Exploring a nanobody interface on a Coccomyxa UPF0235 protein

The target is the probable UPF0235 protein C15orf40 homolog from Coccomyxa.

Target sequence: MKSSRDNTQKRETQTTRGLPPYLRHLSGDSISIAVNVKPGSKVNNITVNKELVSLAISAPAREGEANASAASFLADVFGVKKRQVELSVGSKCREKVFKIYGLNSEQAMESLKQASCQP

Starting nanobody, numbered sequentially rather than by an antibody scheme: QVQLQESGGGLVQAGGSLRLSCAVSGSISSLNALGWYRQAPGKQREFVASIFRKRLTEYRDSVKGRFTISRDNAKNTVYLQMNSLKPEDTAVYYCNAIKADEDDIFEYYTYWGQGTQVTVSS

Backbone model:
Amino acid sequence: MKSSRDNTQKRETQTTRGLPPYLRHLSGDSISIAVNVKPGSKVNNITVNKELVSLAISAPAREGEANASAASFLADVFGVKKRQVELSVGSKCREKVFKIYGLNSEQAMESLKQASCQP
Amino acid sequence: QVQLQESGGGLVQAGGSLRLSCAVSGSISSLNALGWYRQAPGKQREFVASIFRKRLTEYRDSVKGRFTISRDNAKNTVYLQMNSLKPEDTAVYYCNAIKADEDDIFEYYTYWGQGTQVTVSS
Repeated sequence: MKSSRDNTQKRETQTTRGLPPYLRHLSGDSISIAVNVKPGSKVNNITVNKELVSLAISAPAREGEANASAASFLADVFGVKKRQVELSVGSKCREKVFKIYGLNSEQAMESLKQASCQP
Repeated sequence: QVQLQESGGGLVQAGGSLRLSCAVSGSISSLNALGWYRQAPGKQREFVASIFRKRLTEYRDSVKGRFTISRDNAKNTVYLQMNSLKPEDTAVYYCNAIKADEDDIFEYYTYWGQGTQVTVSS
């Protein structure tokens, strides 16, 4: 059991190792991430809070420019190549899901934690 | 503290439909995500569908266009409408919920229901 007594009071320790709702493990070394994309910003930025991940993207909101810029920015955040990032859902919506190949959930969480400490 | 109870499973012919329900104790609006997973005998539990925030839905590729996840906040219930069922959809279906920790933005609690059996005969 325990370590100790904390563990009985905190059944949540068995559940706190789950992924955030915006991050899902896919088969192999791949994940999906749900983000809200806000185009037209002065700089690219990522914000993480309890409810969502937001991307501020400096590209305009037209003709897939924001989608391409968001994918490229996510590649930078997660330390992968752009070809490893694929838009899966929401090509015409601000709420989007990207698939990222060659990245596991532990790596993804570490990158998000690092990125959230900068703002 | 969050409890989930699935219902609506059963035996259905291929091509048929079922609607699964998941009753959530407490307020469904306090949950960050709701979803459905399934597990066939001898296989790992696999993702089926999720609804994130209020309306961002995601589906396993093999069920897109056939399954629809939805929620009714007033009834504290999540649904999975399953159409055009195939024998490959046979599994125990589990409702799940994710709730963020109050203080740490990277800690989440995952809750599971007991599951409901769906069997699709050919």

All structures and binding effects here are computed predictions, and none is an experimental measurement.

Q: What does N32L+S50T+T110Y do to the starting nanobody? Asn32 in CDR1 touches target Pro21 and hydrogen-bonds to the target's Lys50 backbone. Ser50 in CDR2 has no steady partner, and Thr110 in CDR3 grazes target Thr15 and Gly18.

A: This variant is predicted to boost binding and becomes the running best. Tyr110 pairs its backbone with target Thr16, lies against Gly18 and Leu19, and hydrogen-bonds to the Leu19 backbone. Leu32 touches target Pro21 and Glu51, while Thr50 brushes Arg24. Better anchoring of CDR3 is a plausible reason, though no swap is tested alone.

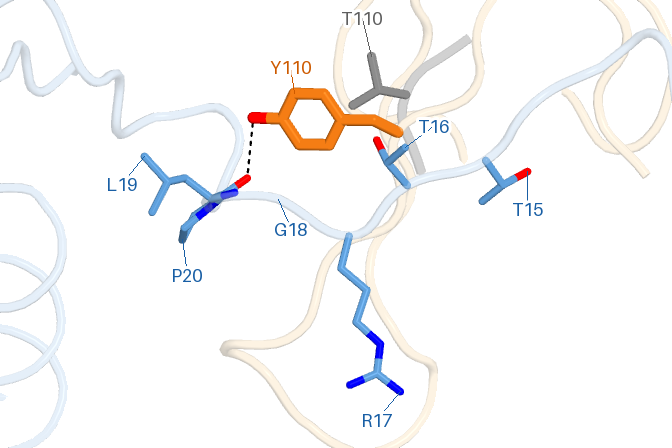
T110Y beside target Thr15 through Pro20, with the old side chain gray, the new one orange and target residues blue. Throughout, dashed lines are the polar contacts of just the one model drawn; the description keeps to bonds found in a majority of the models.

Q: How does K54W+F106E+Y108S fare? Lys54 in CDR2 skims target Glu51 and Leu52. In CDR3, Phe106 rests on target Val48, Met109, Leu112 and Lys113, while Tyr108 covers Leu19, Pro20, Pro21 and Lys50 and hydrogen-bonds to the Gly18 and Lys50 backbones.

A: It is expected to be a much weaker binder, with no reliable placement on the target. Replacing two rings with charged or small polar groups probably strips away important hydrophobic packing.

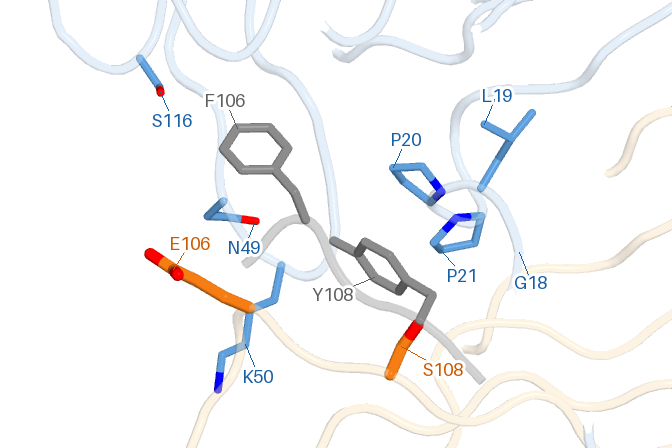
Y108S and F106E overlaid on the earlier pose, near target Gly18 through Pro21, Lys50 and Ser116.

Q: What about D101S? Asp101 in CDR3 hydrogen-bonds through its backbone to target Lys50.

A: Predicted binding is essentially unchanged, so Asp101 stays. Serine makes the same backbone bond, which suggests that the acidic side chain contributes little.

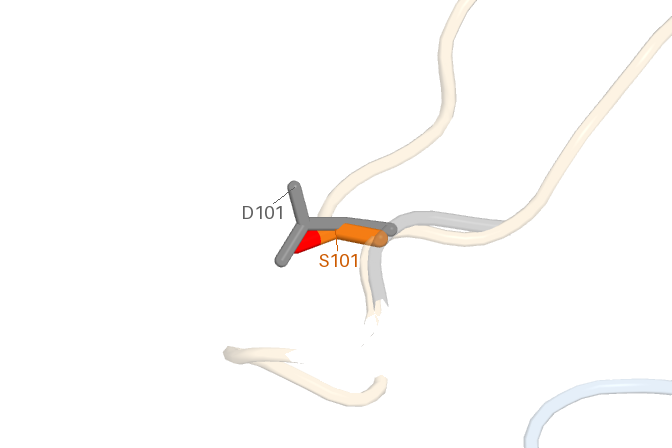
D101S, with no target residue near enough to be drawn.

Q: What follows from T57G+Y109K+Y111P? Thr57 in CDR2 has no consistent contact. In CDR3, Tyr109 lies against target Thr15 and Arg17, and Tyr111 against Thr13 and Thr15.

A: The swaps are predicted to destabilize the complex severely, leaving no dependable pose. Lysine would put a positive charge near target Arg17, and proline could distort the backbone next to the binder's pairing with Thr16. Either might be responsible.

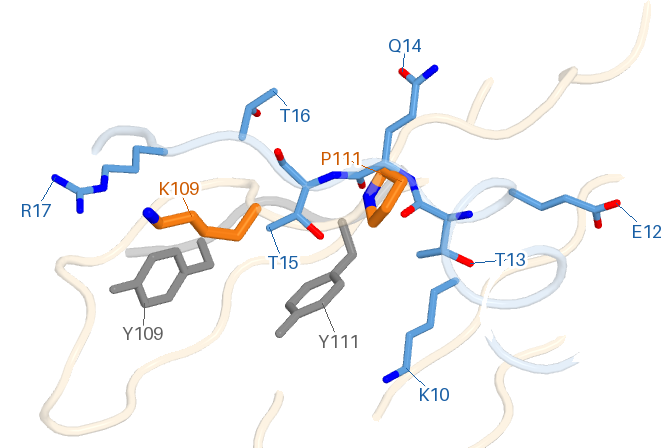
Y109K and Y111P superimposed on the earlier pose, alongside target Thr13 through Arg17.

Q: How does L56K+Y109W+Y110S compare with the running best? Leu56 in CDR2 touches target Glu95, Tyr109 meets target Thr15 and Arg17, and Tyr110 binds along Thr16, Gly18 and Leu19.

A: This combination is computed to be unfavorable. Lys56 gains a salt bridge to target Glu95, and Trp109 keeps the same partners. Ser110 retains only the backbone pairing with target Thr16, so the missing ring is a likely cost. The binder's Ile98 also loses touch with target Pro21.

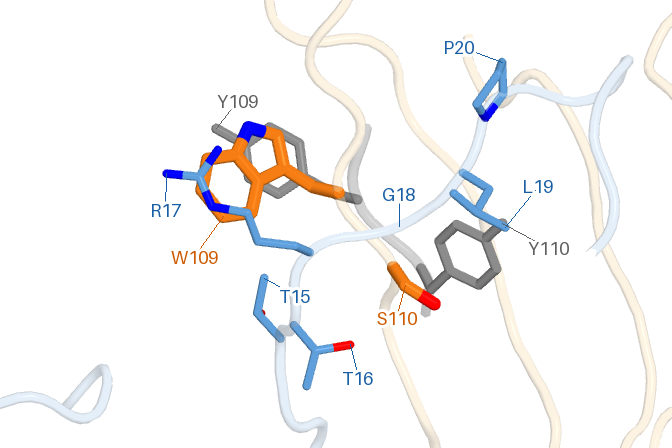
Y110S and Y109W next to target Thr15 through Pro20.

Q: What happens with I105E? Ile105 in CDR3 leans on target Lys50.

A: There is no clear change in predicted binding, and the swap is not kept. Glu105 only grazes target Val48, Asn49 and Lys50. Opposite charges sit close together here, yet no salt bridge appears.

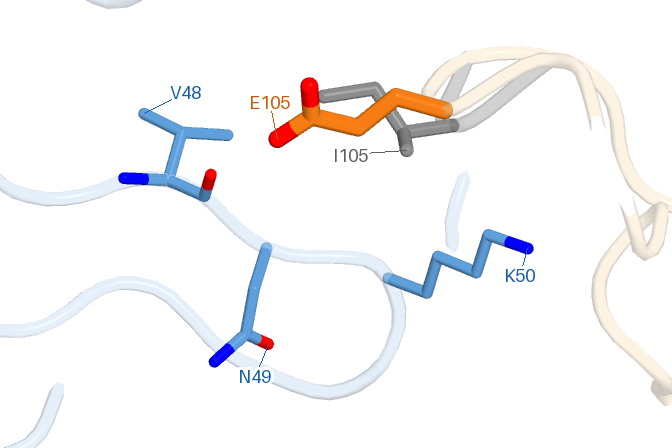
I105E near target Val48, Asn49 and Lys50.

Q: And E58D+F106M+Y110F? Glu58 in CDR2 forms a salt bridge with target Arg24, hydrogen-bonds to Ser32 and touches Val97. Binder Phe106 sits on the target's hydrophobic patch around Met109, and binder Tyr110 on target Gly18 and Leu19.

A: The variant is computed to be about neutral, leaving the running best in place. Asp58 keeps the salt bridge but loses target Ser32. Met106 still reaches target Met109 and Lys113, and Phe110 keeps Thr16 and Gly18. Each swap preserves its basic chemistry, and a new hydrogen bond from binder Tyr109 to target Arg17 may offset the losses.

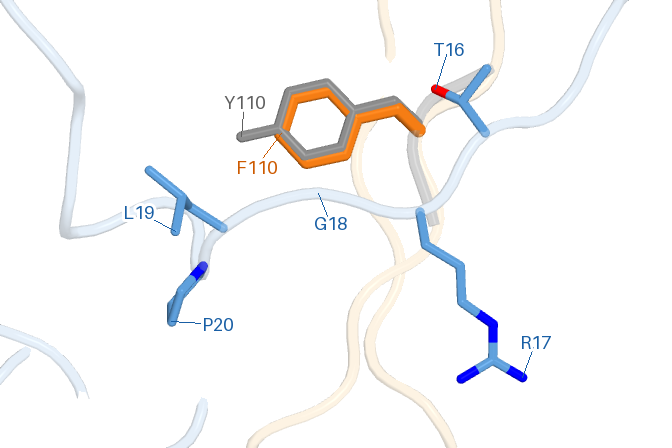
Y110F beside target Thr16 through Pro20.

Q: What is the effect of I105W+Y108Q+Y110L? Ile105 touches target Lys50, while the two tyrosines together cover target Gly18 through Pro21.

A: A large drop in binding is predicted, and no convincing pose emerges. Glutamine and leucine both lack tyrosine's flat face, which probably matters on this loop, although the bulky Trp105 could also contribute.

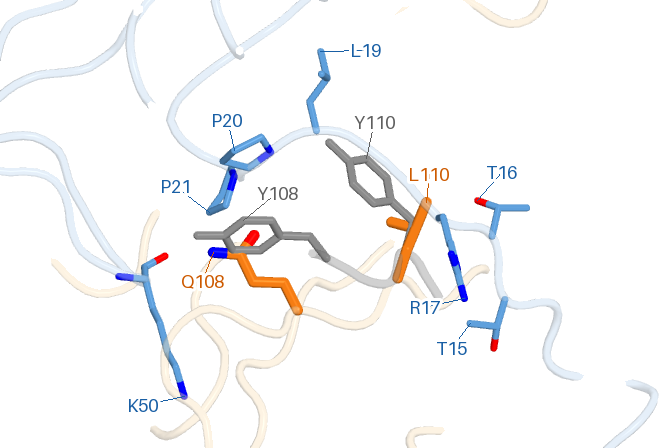
Y108Q and Y110L placed on the earlier pose, with target Thr15 through Arg17, Leu19 through Pro21, and Lys50.

Q: What does K54R do alone? Lys54 makes only glancing contact with target Glu51 and Leu52.

A: The swap is predicted to stabilize the complex and joins the running best. Arg54 lies against target Glu51 and forms a salt bridge with Glu95. The charge is the same, so arginine's longer reach and broad guanidinium group probably suit this acidic patch better.

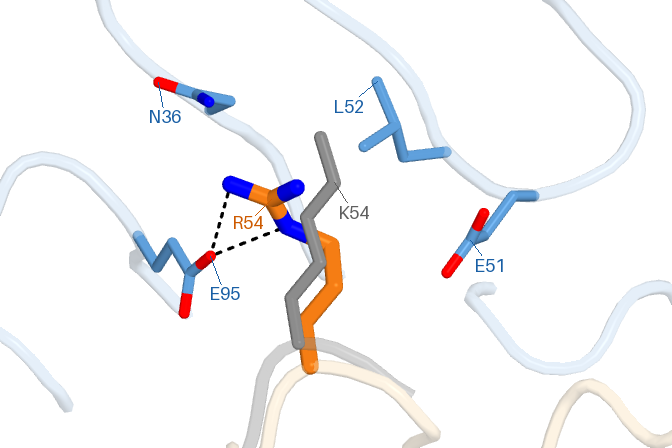
K54R among target Asn36, Glu51, Leu52 and Glu95.

Q: How does F52M+Y108T+Y110E turn out? Phe52 in CDR2 rests on target Pro21 and Tyr22, and Tyr108 and Tyr110 line the target loop from Gly18 to Pro21.

A: These swaps are predicted to diminish binding sharply. Met52 touches target Ala34 instead. Thr108 hydrogen-bonds to the target's Gly18 and Leu19 backbones but leaves the prolines, and Glu110 loses the Thr16 pairing. Binder Trp112 also gives up its hydrogen bonds to target Gln14 and Thr16. Removing three rings seems to loosen this whole stretch.

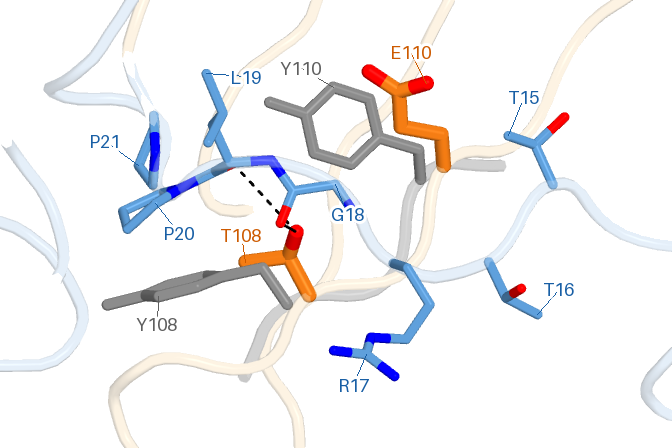
Y108T and Y110E along target Thr15 through Pro21.

Q: What about R53H+L56M+A100L? Arg53 in CDR2 forms a salt bridge with target Glu51. Leu56 now just brushes target Ala34, Glu95 and Val97, and Ala100 in CDR3 touches target Lys50.

A: The result is computed to be strongly unfavorable. His53 has no steady partner, Met56 touches target Glu95, and Leu100 stays on Lys50. Binder Arg54 switches its salt bridge from target Glu95 to Glu51, and binder Asp101 and Glu102 lose their backbone bonds to Lys50. The lost charge, crowding by leucine, or both could explain this.

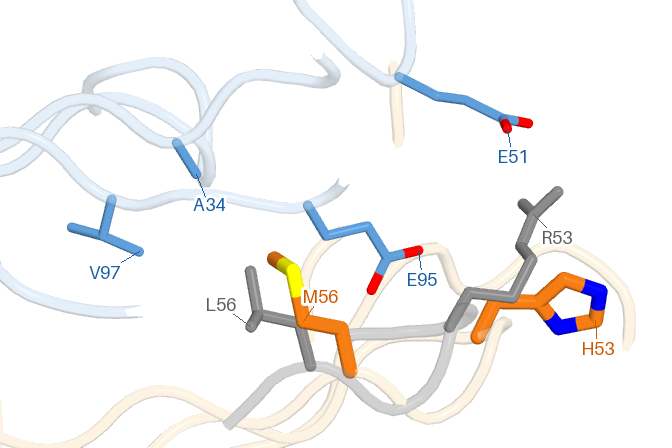
L56M and R53H with target Ala34, Glu51, Glu95 and Val97.

Q: Where does T50S+F52I+I105L land? Binder Thr50 grazes target Arg24, Phe52 covers target Pro21 and Tyr22, and Ile105 meets target Lys50.

A: Binding is expected to stay about level, and nothing is carried forward. Ser50 hydrogen-bonds to target Arg24, and Leu105 adds contact with Asn49. Ile52 hardly reaches target Pro21, and binder Arg54 loses its Glu95 salt bridge. Gains and losses may cancel, so a ring at 52 appears dispensable in this combination.

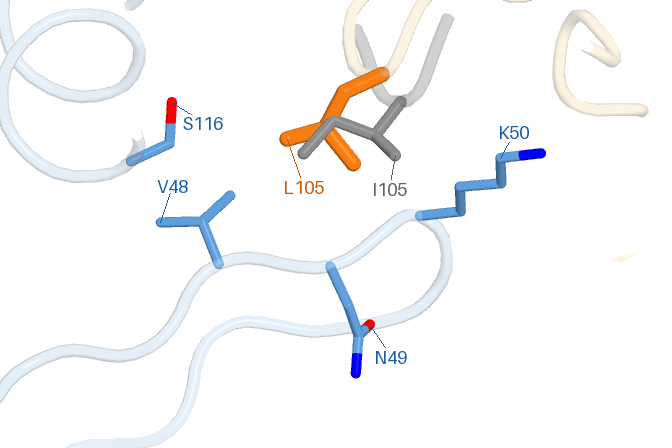
I105L near target Val48, Asn49, Lys50 and Ser116.

Q: What comes of I98F? Ile98 in CDR3 sits against target Pro21.

A: This single swap is predicted to destabilize the complex greatly. Phe98 still touches target Pro21, while binder Asp101 loses its backbone bond to Lys50 and a few contacts appear elsewhere. Those changes hardly explain the size of the effect. The ring may be too bulky for a site shared with binder Phe52 and Tyr108.

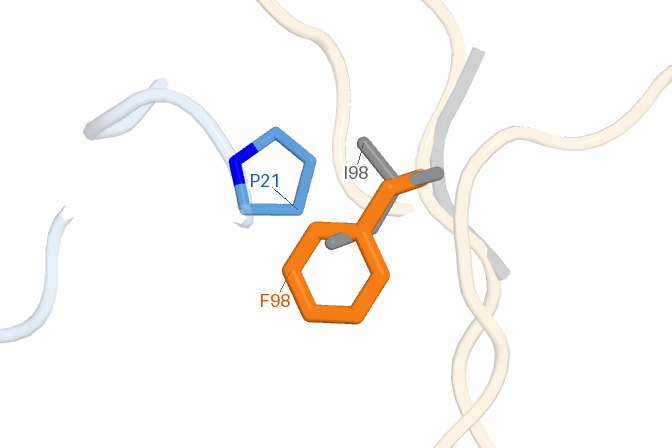
I98F against target Pro21.

Q: How does F52Y+L56N+Y111Q perform? Phe52 contacts target Pro21 and Tyr22, Leu56 lies loosely by Ala34, Glu95 and Val97, and Tyr111 rests on target Thr15.

A: It is expected to be a weaker binder. Tyr52 adds hydrogen bonds to target Arg24 and the Pro21 backbone but loses Tyr22. Asn56 has no lasting contact, and Gln111 merely skims target Thr13 through Thr15. The new polar bonds may not repay the lost packing.

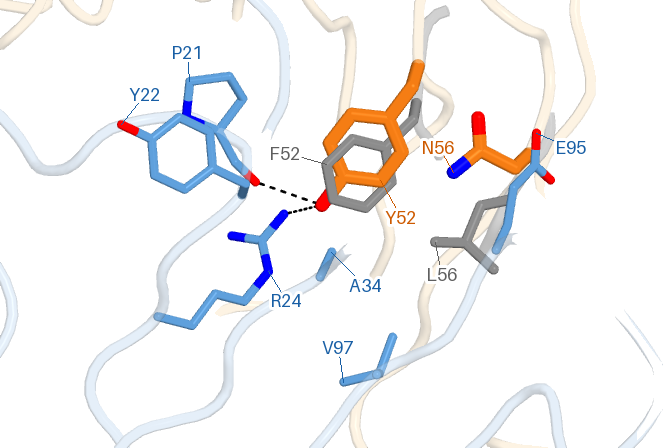
F52Y and L56N with target Pro21, Tyr22, Arg24, Ala34, Glu95 and Val97.

Q: What does D101G do? Asp101 still reaches target Lys50 through a backbone hydrogen bond.

A: Predicted binding barely moves, and the running best stands. Glycine keeps the bond, as serine did, again suggesting that the backbone does the work here.

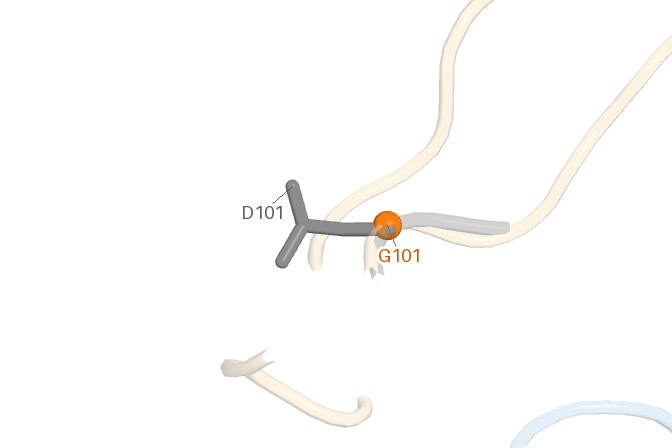
D101G, with no target residue close enough to show.

Q: What is the outcome of L31F+F106W+Y111N? Leu31 in CDR1 has no steady contact. Phe106 meets target Val48, Met109, Leu112, Lys113 and Ser116, and Tyr111 lies on target Thr15.

A: The trio is predicted to boost binding and becomes the running best. Trp106 touches the same target residues, perhaps covering the patch more fully with its larger ring. Asn111 hydrogen-bonds to target Thr15, while Phe31 finds no steady partner. The gain cannot be assigned to any one swap.

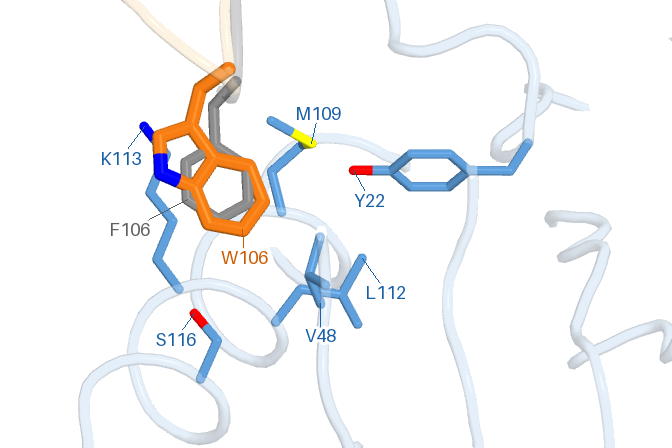
F106W among target Tyr22, Val48, Met109, Leu112, Lys113 and Ser116.

Q: What about T57V+Y108H+Y110T? Thr57 grazes target Val89, Tyr108 spans target Gly18 through Pro21 and Lys50, and Tyr110 holds Thr16, Gly18 and Leu19.

A: The variant is predicted to diminish binding. Val57 changes little, and His108 keeps most of the tyrosine's contacts. Thr110 retains only the pairing with target Thr16. As with Ser110, the lost cover over target Gly18 and Leu19 is a likely cause, while histidine's ring may explain why the drop is milder than with other swaps at 108.

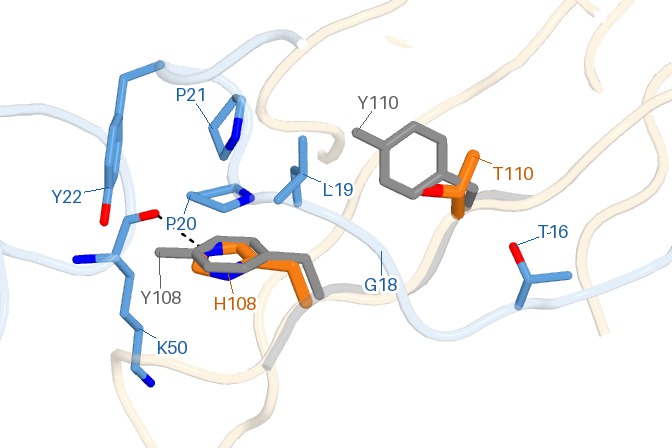
Y108H and Y110T beside target Thr16, Gly18 through Tyr22, and Lys50.

Q: How does I105Y fare? Ile105 still rests against target Lys50.

A: It is computed to make no real difference and is not retained. Tyr105 hydrogen-bonds to the target's Val48 backbone and touches Asn49 and Lys50. The contacts do not explain why these additions bring no gain.

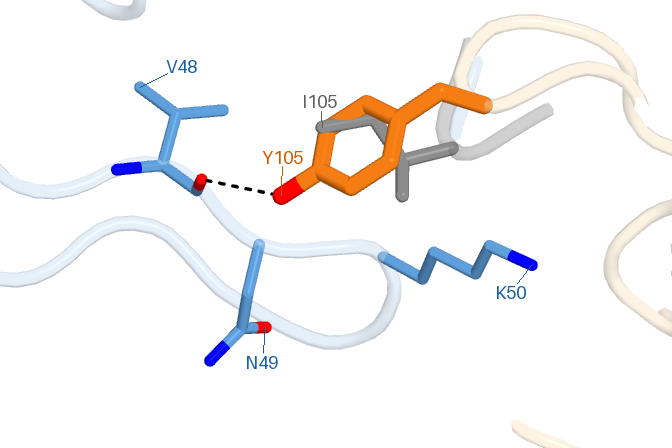
I105Y next to target Val48, Asn49 and Lys50.

The best design overall carries L31F+N32L+S50T+K54R+F106W+T110Y+Y111N. It is expected to be a much stronger binder than the starting nanobody, and its interface is modelled with confidence.

Final sequence: QVQLQESGGGLVQAGGSLRLSCAVSGSISSFLALGWYRQAPGKQREFVATIFRRRLTEYRDSVKGRFTISRDNAKNTVYLQMNSLKPEDTAVYYCNAIKADEDDIWEYYYNWGQGTQVTVSS

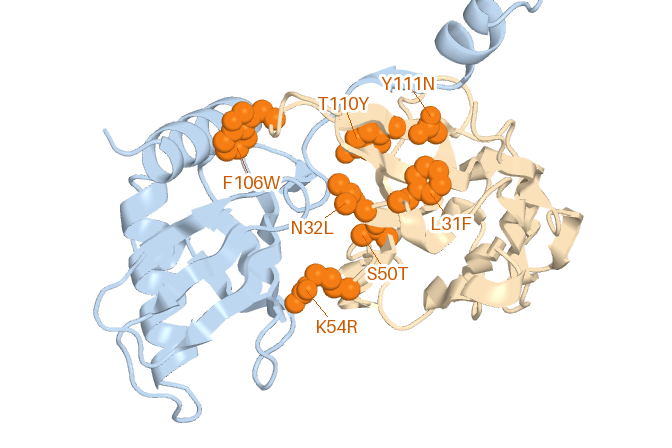
The whole final complex, with the target pale blue, the binder pale orange and side chains that differ from the start as orange spheres.

The predictions favor a CDR3 that runs along target Gln14 through Pro21, pairing backbones and laying aromatic rings at binder positions 108 and 110 over the loop. Tyrosine suits both, and phenylalanine appears tolerable at 110. Binder position 106 favors a large hydrophobic side chain for target Val48, Met109 and Leu112, with tryptophan in the best design. Target Pro21 is best met by a compact residue such as isoleucine at binder position 98, with Phe52 nearby.

In CDR2, the favored pattern is complementary charge: binder Arg53 and Arg54 facing target Glu51 and Glu95, and an acid at 58 facing target Arg24. Binder positions 101 and 105 accept varied side chains with little predicted effect.

The predictions argue most directly against phenylalanine at binder position 98. Evidence from combined swaps also discourages replacing Tyr108, putting non-aromatic residues at 110, placing an acid at 106 or proline at 111, and removing the positive charge at 53.